Biochemist: The target is the cyanovirin-N domain-containing protein from Aspergillus, and its sequence, possibly one domain of the whole, is: MRRLLRLALAAVSLAGISIADNFTTTCNGYYLEDDHILHATCTAKNNVANQRQLDLNDCLANLDGQLALVGKGNAFATCIHGCGLCFLEGEKLTCSCRRSDMRSVTFNALDLDVIVMNQDGKLLCNL
The starting design, a 65-residue minibinder, is: NESDELKEIFKILIKAVFKIMPKKGGGDEPNTVHFVVELKEDDDDEDEMIDLIEKLVKILKELKQ

Predicted structure:
Amino acid sequence: MRRLLRLALAAVSLAGISIADNFTTTCNGYYLEDDHILHATCTAKNNVANQRQLDLNDCLANLDGQLALVGKGNAFATCIHGCGLCFLEGEKLTCSCRRSDMRSVTFNALDLDVIVMNQDGKLLCNL
Amino acid sequence: NESDELKEIFKILIKAVFKIMPKKGGGDEPNTVHFVVELKEDDDDEDEMIDLIEKLVKILKELKQ
Repeated sequence: MRRLLRLALAAVSLAGISIADNFTTTCNGYYLEDDHILHATCTAKNNVANQRQLDLNDCLANLDGQLALVGKGNAFATCIHGCGLCFLEGEKLTCSCRRSDMRSVTFNALDLDVIVMNQDGKLLCNL
Repeated sequence: NESDELKEIFKILIKAVFKIMPKKGGGDEPNTVHFVVELKEDDDDEDEMIDLIEKLVKILKELKQ
């Protein structure tokens, strides 16, 4: 009884915190390819680590220079890309995105935990 | 190369700006920060990056108060 209760408490804590809402504690080795393709190794419920990738164009839109969590928003078509103005600093995504006037740029910093999630070892948009 | 060095300088500056600005905008979410910079009329990425760097330095000077 006591060992089962401690195991149950530990399992509940991990499940409630790390799997559904906390990408950064259940995934590692994350980096960007071509400024918009997120790579990460994410652990599934069976404790198997899976190498995953997710095109952030499927998660984000550029709304007049501001990055927003919008499915299939294709944000990186109009953000400044190819010059290294999108990058990760730890779990923070930093991007400079052109506004619709084409004369100004909005600098965005978004936490990856807001943008993506790990669902049973699959890297998905947090929509 | 020199383009890669400019990108690295830009990353250092933008990190510094975001580190100082966590209280900006009473209506913004704490985990998202954004600000707007006007660019000069330019036709290549290197000139845009230099203009961005100049603007970031100006913003940092204004924020140091």
Every structure and binding outcome discussed here comes from computation, not from an experiment. How would Phe18Tyr and His34Arg together change the binder's predicted engagement with the target?

Structural biologist: They are predicted to weaken it. In the starting design, Phe18 on the first helix packs against target Thr94, Phe107, Asn108 and Ala109. His34, on the binder's strand, hydrogen-bonds to target Gln66 and also touches Thr106 and Asn108. The model gives no reliable placement for the changed pair. Perhaps tyrosine's hydroxyl suits that largely nonpolar contact poorly, or arginine is too large and charged beside Gln66; the pair can't say which. The starting design remains the working design.

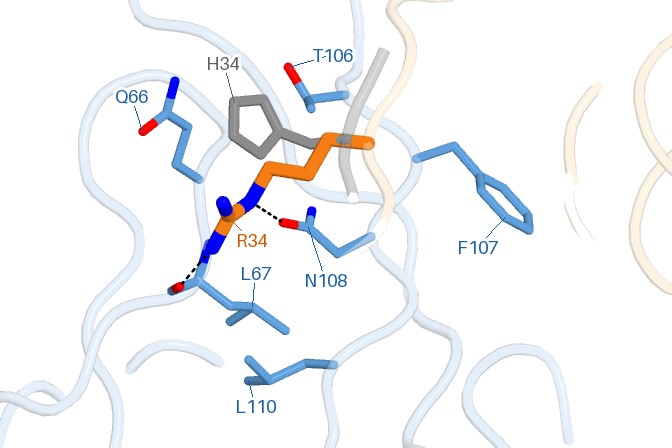
His34Arg, with the old side chain in gray, the new one in orange and target residues including Gln66, Thr106 and Asn108 in blue. Here and below, any dashes link polar atoms that lie close in one sampled model; the description keeps to bonds found in a majority of the models.

Biochemist: In which direction do Phe10His and Lys15Thr push predicted binding?

Structural biologist: Downward. Both sit on the first helix. Phe10 packs on target Leu85 and Phe107, while Lys15 lies on Phe87 and pairs its positive charge with Glu89. The variant's own interface is not predicted with confidence. A likely reason is that histidine is more polar than phenylalanine and threonine has no charge to offer Glu89, though the two effects can't be separated. The working design is unchanged.

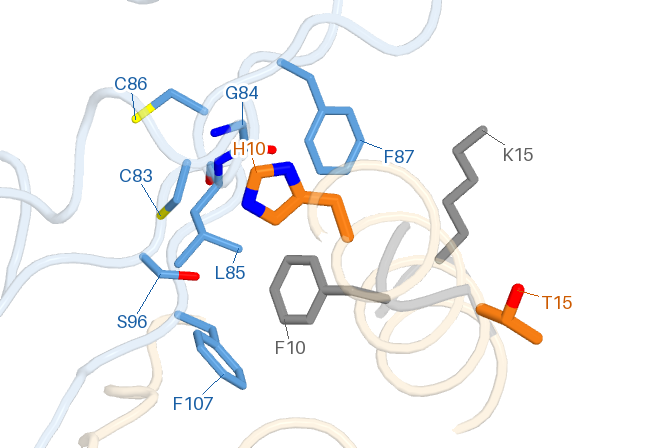
Phe10His and Lys15Thr, laid onto the earlier design's pose, near target Leu85, Phe87 and Phe107.

Biochemist: I would like to ask, if you don't mind, whether Leu56Val is bad news for the predicted binding.

Structural biologist: Yes, the prediction is bad news. Leu56, on the second helix, packs on target Phe107, and valine's contacts can't be placed reliably. This substitution is alone, so the loss belongs to it. Valine is smaller, and probably covers less of the phenylalanine. Leu56 stays.

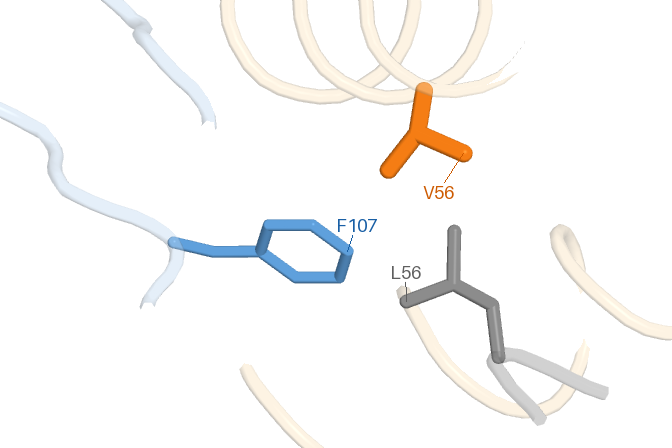
Leu56Val, laid onto the earlier design's pose, beside target Phe107.

Biochemist: Please excuse the basic question, but what do Lys7Arg and Glu38Met do to predicted affinity for the target?

Structural biologist: They reduce it, according to the prediction. Lys7, on the first helix, uses its side chain to hydrogen-bond to the backbone of target Cys83, and packs on Cys83 and Gly84. Glu38, at the far end of the strand, is only marginally in contact with Arg103 and Ser104. No dependable new contacts emerge. Methionine removes a negative charge near Arg103, which may matter, but arginine keeps lysine's charge, so its part is unclear. Neither substitution is kept.

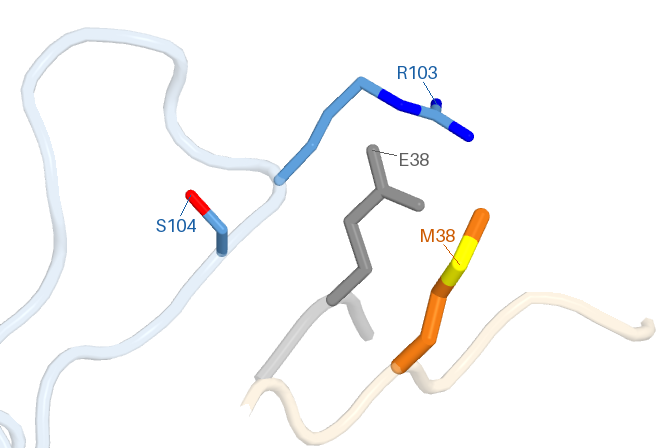
Glu38Met, laid onto the earlier design's pose, near target Arg103 and Ser104.

Biochemist: How does the variant with Thr32Gln and Val36Ser stack up against the working design on predicted binding?

Structural biologist: Ahead of it, by a plain margin in the predictions. Thr32, on the strand, had only slight contact with target Ala109 and Leu110. Gln32 hydrogen-bonds to the backbone of Leu67 and to Asn108, and packs on Leu110. Val36 rested on Arg99; Ser36 hydrogen-bonds to Thr106 instead. Nearby, Asn31 gains a backbone-to-backbone hydrogen bond with Asp111 and contact with Val114, while Lys7 loses Gly84 and Met49 loses Leu85. The longer polar glutamine and the small polar serine probably suit this polar edge, but they share the credit. Both carry forward.

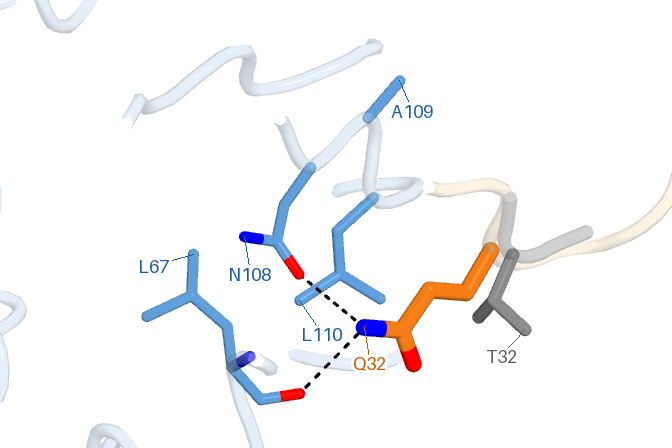
Thr32Gln beside target Leu67, Asn108, Ala109 and Leu110.

Biochemist: How would Phe18Tyr, this time with Glu29Thr, change predicted engagement?

Structural biologist: The prediction is weaker engagement. Phe18 now packs on target Phe107, Asn108 and Ala109, and Glu29, in the loop before the strand, forms a salt bridge with Lys92. The variant's contacts are not confidently modelled. Threonine can't replace glutamate's charge, which may explain part of the loss; tyrosine's share stays open. The working design keeps Phe18 and Glu29.

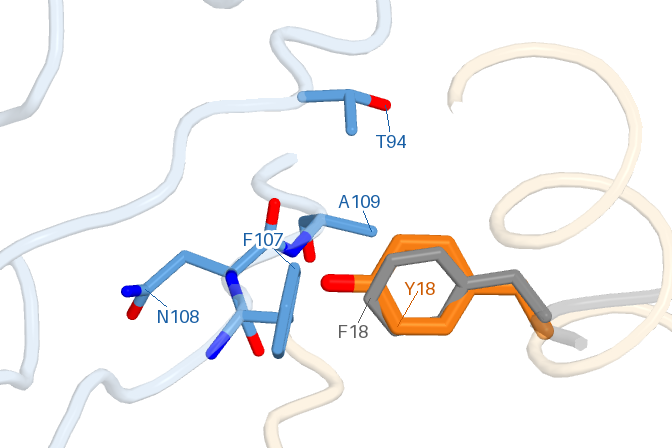
Phe18Tyr near target Thr94, Phe107, Asn108 and Ala109.

Biochemist: And in which direction do Phe18Ser and Asp45Leu push predicted binding?

Structural biologist: Downward, and by a large margin. Phe18 has the same three target neighbors as before, whereas Asp45, on the second helix, only grazes His81. The model settles on no trustworthy interface for the variant. Serine is small and polar, so it probably gives up most of the phenylalanine's packing, but Asp45Leu came along too and its effect is not isolated. Both are dropped.

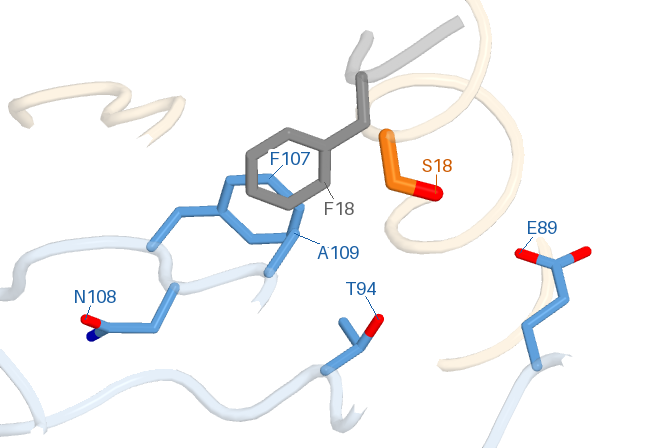
Phe18Ser near target Glu89, Thr94, Phe107, Asn108 and Ala109.

Biochemist: Might I ask whether Phe18Glu with Phe35Trp is bad news for predicted binding?

Structural biologist: Yes, very bad news in the predictions. Phe18 is as described, and Phe35, in the middle of the strand, packs on target Phe107 and shares a backbone-to-backbone hydrogen bond with it. Where the new side chains would settle is uncertain. Putting a negative charge where an aromatic ring packed is a plausible cause, and tryptophan's bulk may add to it. The working design stands.

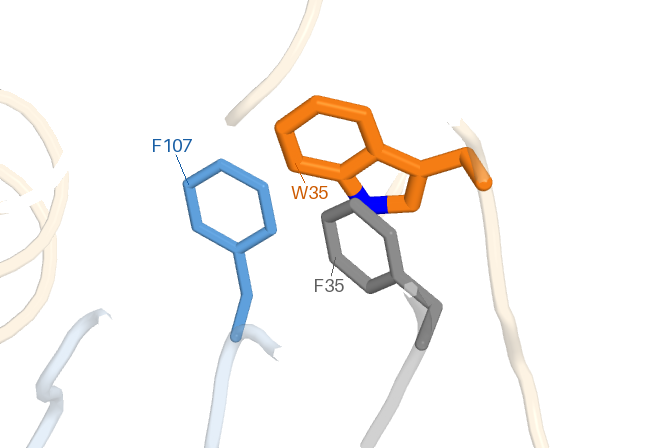
Phe35Trp, laid onto the earlier design's pose, beside target Phe107.

Biochemist: What do Val37Pro and Leu56Val do to predicted affinity?

Structural biologist: They reduce it greatly, as modelled. Val37, on the strand, packs on target Phe107 and pairs backbone to backbone with Val105; Leu56 packs on Phe107 from the second helix. The variant's contacts can't be read with confidence. Proline has no backbone N–H to donate, and likely disturbs the strand. Leu56Val alone was already predicted to be harmful in the starting design, so it may contribute here as well. Neither is adopted.

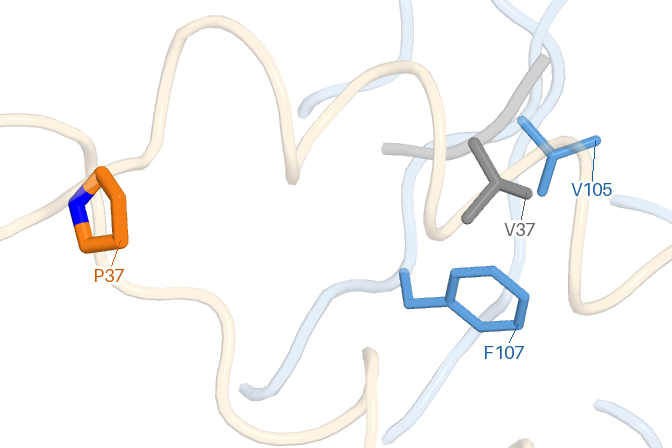
Val37Pro, laid onto the earlier design's pose, near target Val105 and Phe107.

Biochemist: How does the variant with Phe35Asn and Leu39Trp stack up against the working design in the predictions?

Structural biologist: Far behind it. Phe35 has the Phe107 contacts already described. Leu39, just past the strand, pairs backbone to backbone with target Arg103 and packs on Arg103 and Val105. No firm replacement contacts are predicted. Asparagine is polar and gives up an aromatic surface, while tryptophan is much larger than leucine; either could be at fault. Phe35 and Leu39 remain.

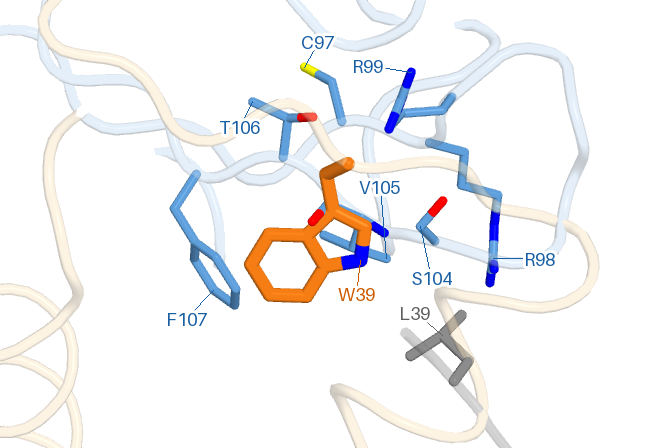
Leu39Trp, laid onto the earlier design's pose, near target Arg103, Val105 and neighboring residues.

Biochemist: How would His34Ser change predicted engagement with the target?

Structural biologist: It is predicted to strengthen it, and by a lot. Ser34 keeps the hydrogen bond to target Gln66 but gives up the packing on Gln66, Thr106 and Asn108. Elsewhere, Gln32 gains a hydrogen bond to Gln66 and Lys7 gains contact with Leu85, while the backbone of Pro30 loses its hydrogen bond to Lys92. A small polar side chain seems to suit this spot, though these contacts hardly explain so large a gain. As the only substitution, it earns the credit, and Ser34 joins the working design.

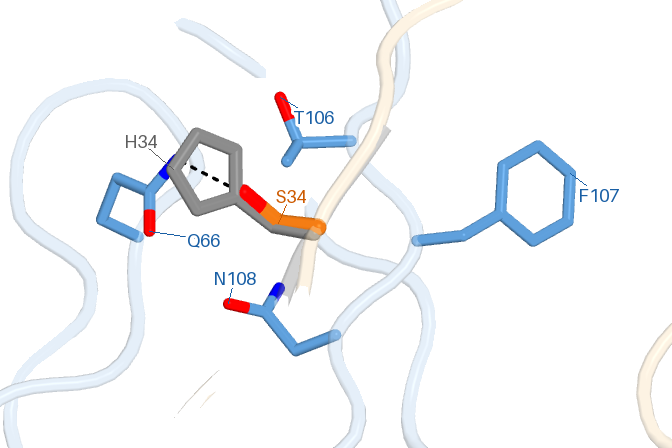
His34Ser near target Gln66, Thr106, Phe107 and Asn108.

Biochemist: In which direction do Phe18Trp and Glu48Gln push predicted binding?

Structural biologist: Sharply downward. Trp18 still packs on target Phe107, Asn108 and Ala109 but loses Thr94. Glu48, on the second helix, had a salt bridge with Arg98; Gln48 is left with a slight contact. Ile14 does gain packing on Phe87. Losing the charge pair is one likely cause, and tryptophan's extra size may be another, but the step doesn't separate them. Both substitutions are discarded.

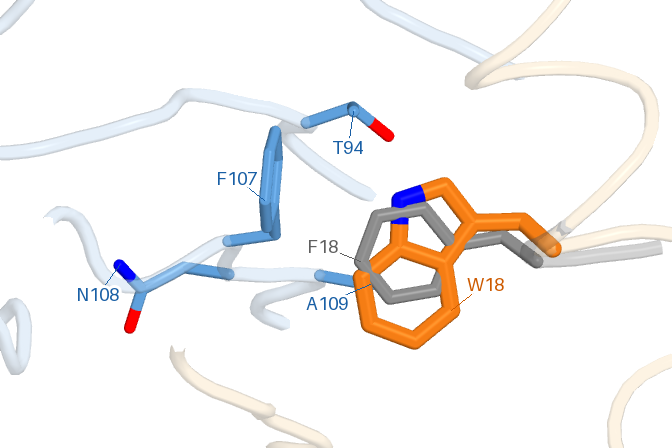
Phe18Trp, with the old binder laid onto the new pose, near target Thr94, Phe107, Asn108 and Ala109.

Biochemist: Is the pair Phe35Tyr and Leu52Met bad news for predicted binding?

Structural biologist: No, it's predicted to be good news, by a plain margin. Tyr35 keeps the backbone pairing with target Phe107 but not the side-chain packing. On the second helix, Leu52 packed on Val105 and Phe107; Met52 packs on Ile80 and Phe107. Lys11 trades its packing on Phe87 for a side-chain hydrogen bond to the backbone of Cys83, and Ile14 gains Phe87 and Thr94. Methionine's flexible, nonpolar chain may help it reach Ile80, but the gain belongs to the pair. Tyr35 and Met52 carry forward.

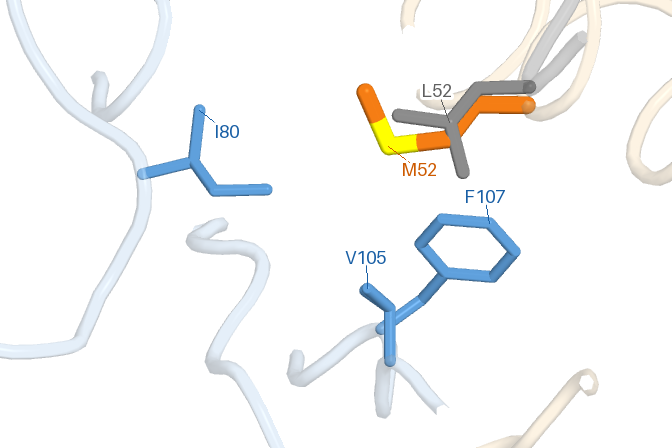
Leu52Met near target Ile80, Val105 and Phe107.

Biochemist: What does Lys11Arg do to predicted affinity?

Structural biologist: It leaves it about the same in the predictions. Lys11, on the first helix, hydrogen-bonds to the backbone of target Cys83 and packs on Gly84 and Leu85. Arg11 keeps that hydrogen bond and packs on Phe87 instead. Both side chains are long and positively charged, which probably explains the tie. With no gain, the working design retains Lys11.

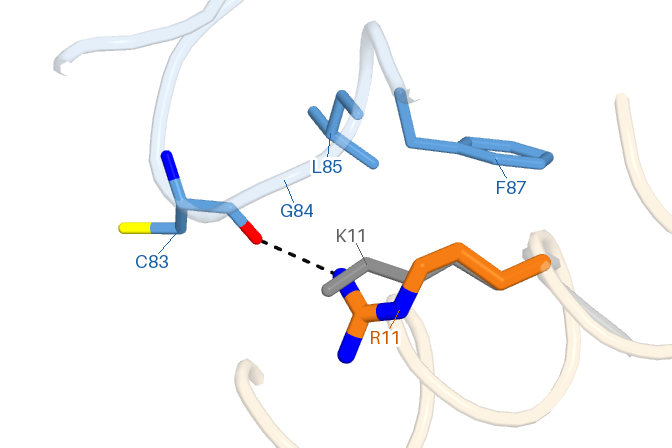
Lys11Arg near target Cys83, Gly84, Leu85 and Phe87.

Biochemist: How does the Asn31Pro variant compare with the working design on predicted binding?

Structural biologist: It falls far behind. In the loop leading into the strand, Pro31 keeps the backbone pairing with target Asp111 but loses Asn31's packing on Val114. Further off, Lys11 gives up its hydrogen bond to Cys83 for packing on Phe87, Lys15 gains a salt bridge with Glu89, and Ile59 loses Phe107. Proline's rigidity may be poorly tolerated here, but the contacts alone don't account for so large a drop. Asn31 stays.

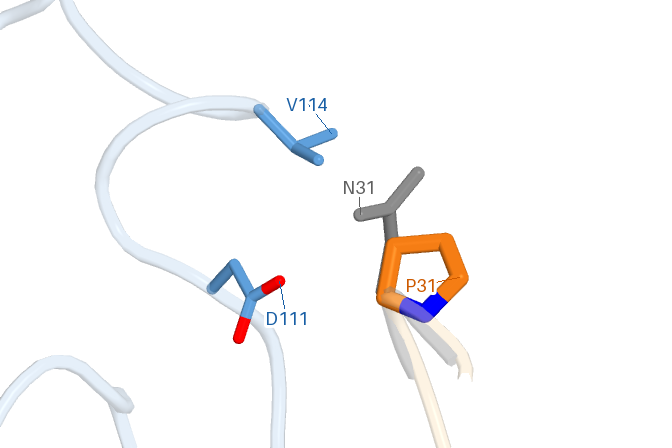
Asn31Pro near target Asp111 and Val114.

Biochemist: And how would Pro22Lys combined with Asn31Pro change predicted engagement?

Structural biologist: It is predicted to weaken it greatly. Residue 22, in the loop after the first helix, has no steady target contact before or after. Pro31 again keeps Asp111 and loses Val114. Lys7 gains a hydrogen bond to the Cys83 backbone but loses Leu85, Lys11 loses its own bond to Cys83, and Phe18 loses Thr94. Since Asn31Pro alone was already far worse, it probably dominates here; Pro22Lys has no clear effect of its own. Neither is kept.

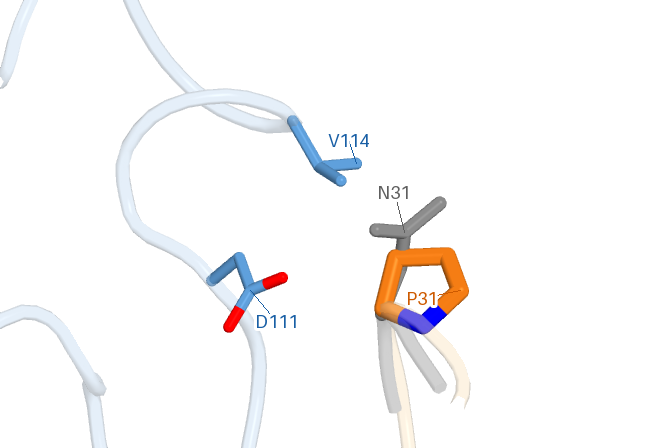
Asn31Pro, from the variant that also carries Pro22Lys, near target Asp111 and Val114.

Biochemist: Which design is the overall best, then?

Structural biologist: The working design with Gln32, Ser34, Tyr35, Ser36 and Met52, predicted to bind far better than the start: NESDELKEIFKILIKAVFKIMPKKGGGDEPNQVSYSVELKEDDDDEDEMIDMIEKLVKILKELKQ

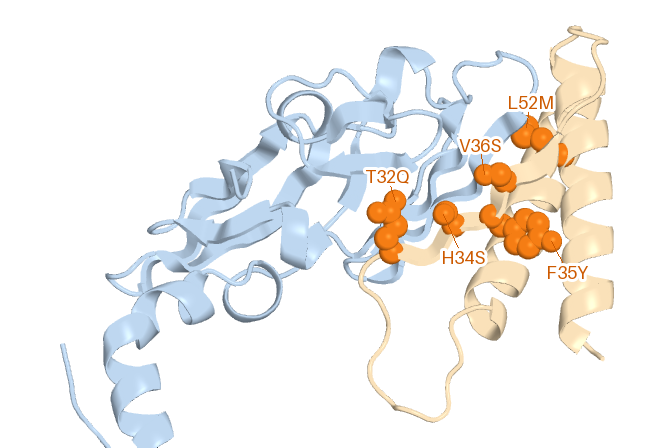
The whole final complex, with the target in pale blue, the binder in pale orange and the side chains that differ from the start as orange spheres.

Biochemist: What does this target want from a binder?

Structural biologist: The predictions favor a nonpolar cover over target Phe107 and its neighbors. Phe10, Ile14 and Phe18 supply it from the first helix, Met52, Leu56 and Ile59 from the second, and Val37 from the strand. Leucine at 56 is favored over valine. At 18, tyrosine, serine, glutamate and tryptophan all appeared in losing pairs, so phenylalanine is the safest choice, though no step tested it alone.

Along the strand, they favor small or polar side chains facing the target's polar edge: serine at 34, with good support, and glutamine at 32 with serine at 36, supported only as a pair. Tyrosine at 35 is acceptable alongside Met52, whereas tryptophan and asparagine there came in pairs that fared far worse.

Charges should match: Glu29 with target Lys92, Glu38 with Arg103 and Glu48 with Arg98. A long positive side chain suits position 11, where lysine and arginine come out level. What to avoid, by these predictions, is proline at 31 and probably at 37, and, more tentatively, polar or charged replacements in the Phe107 cover and the loss of a paired charge.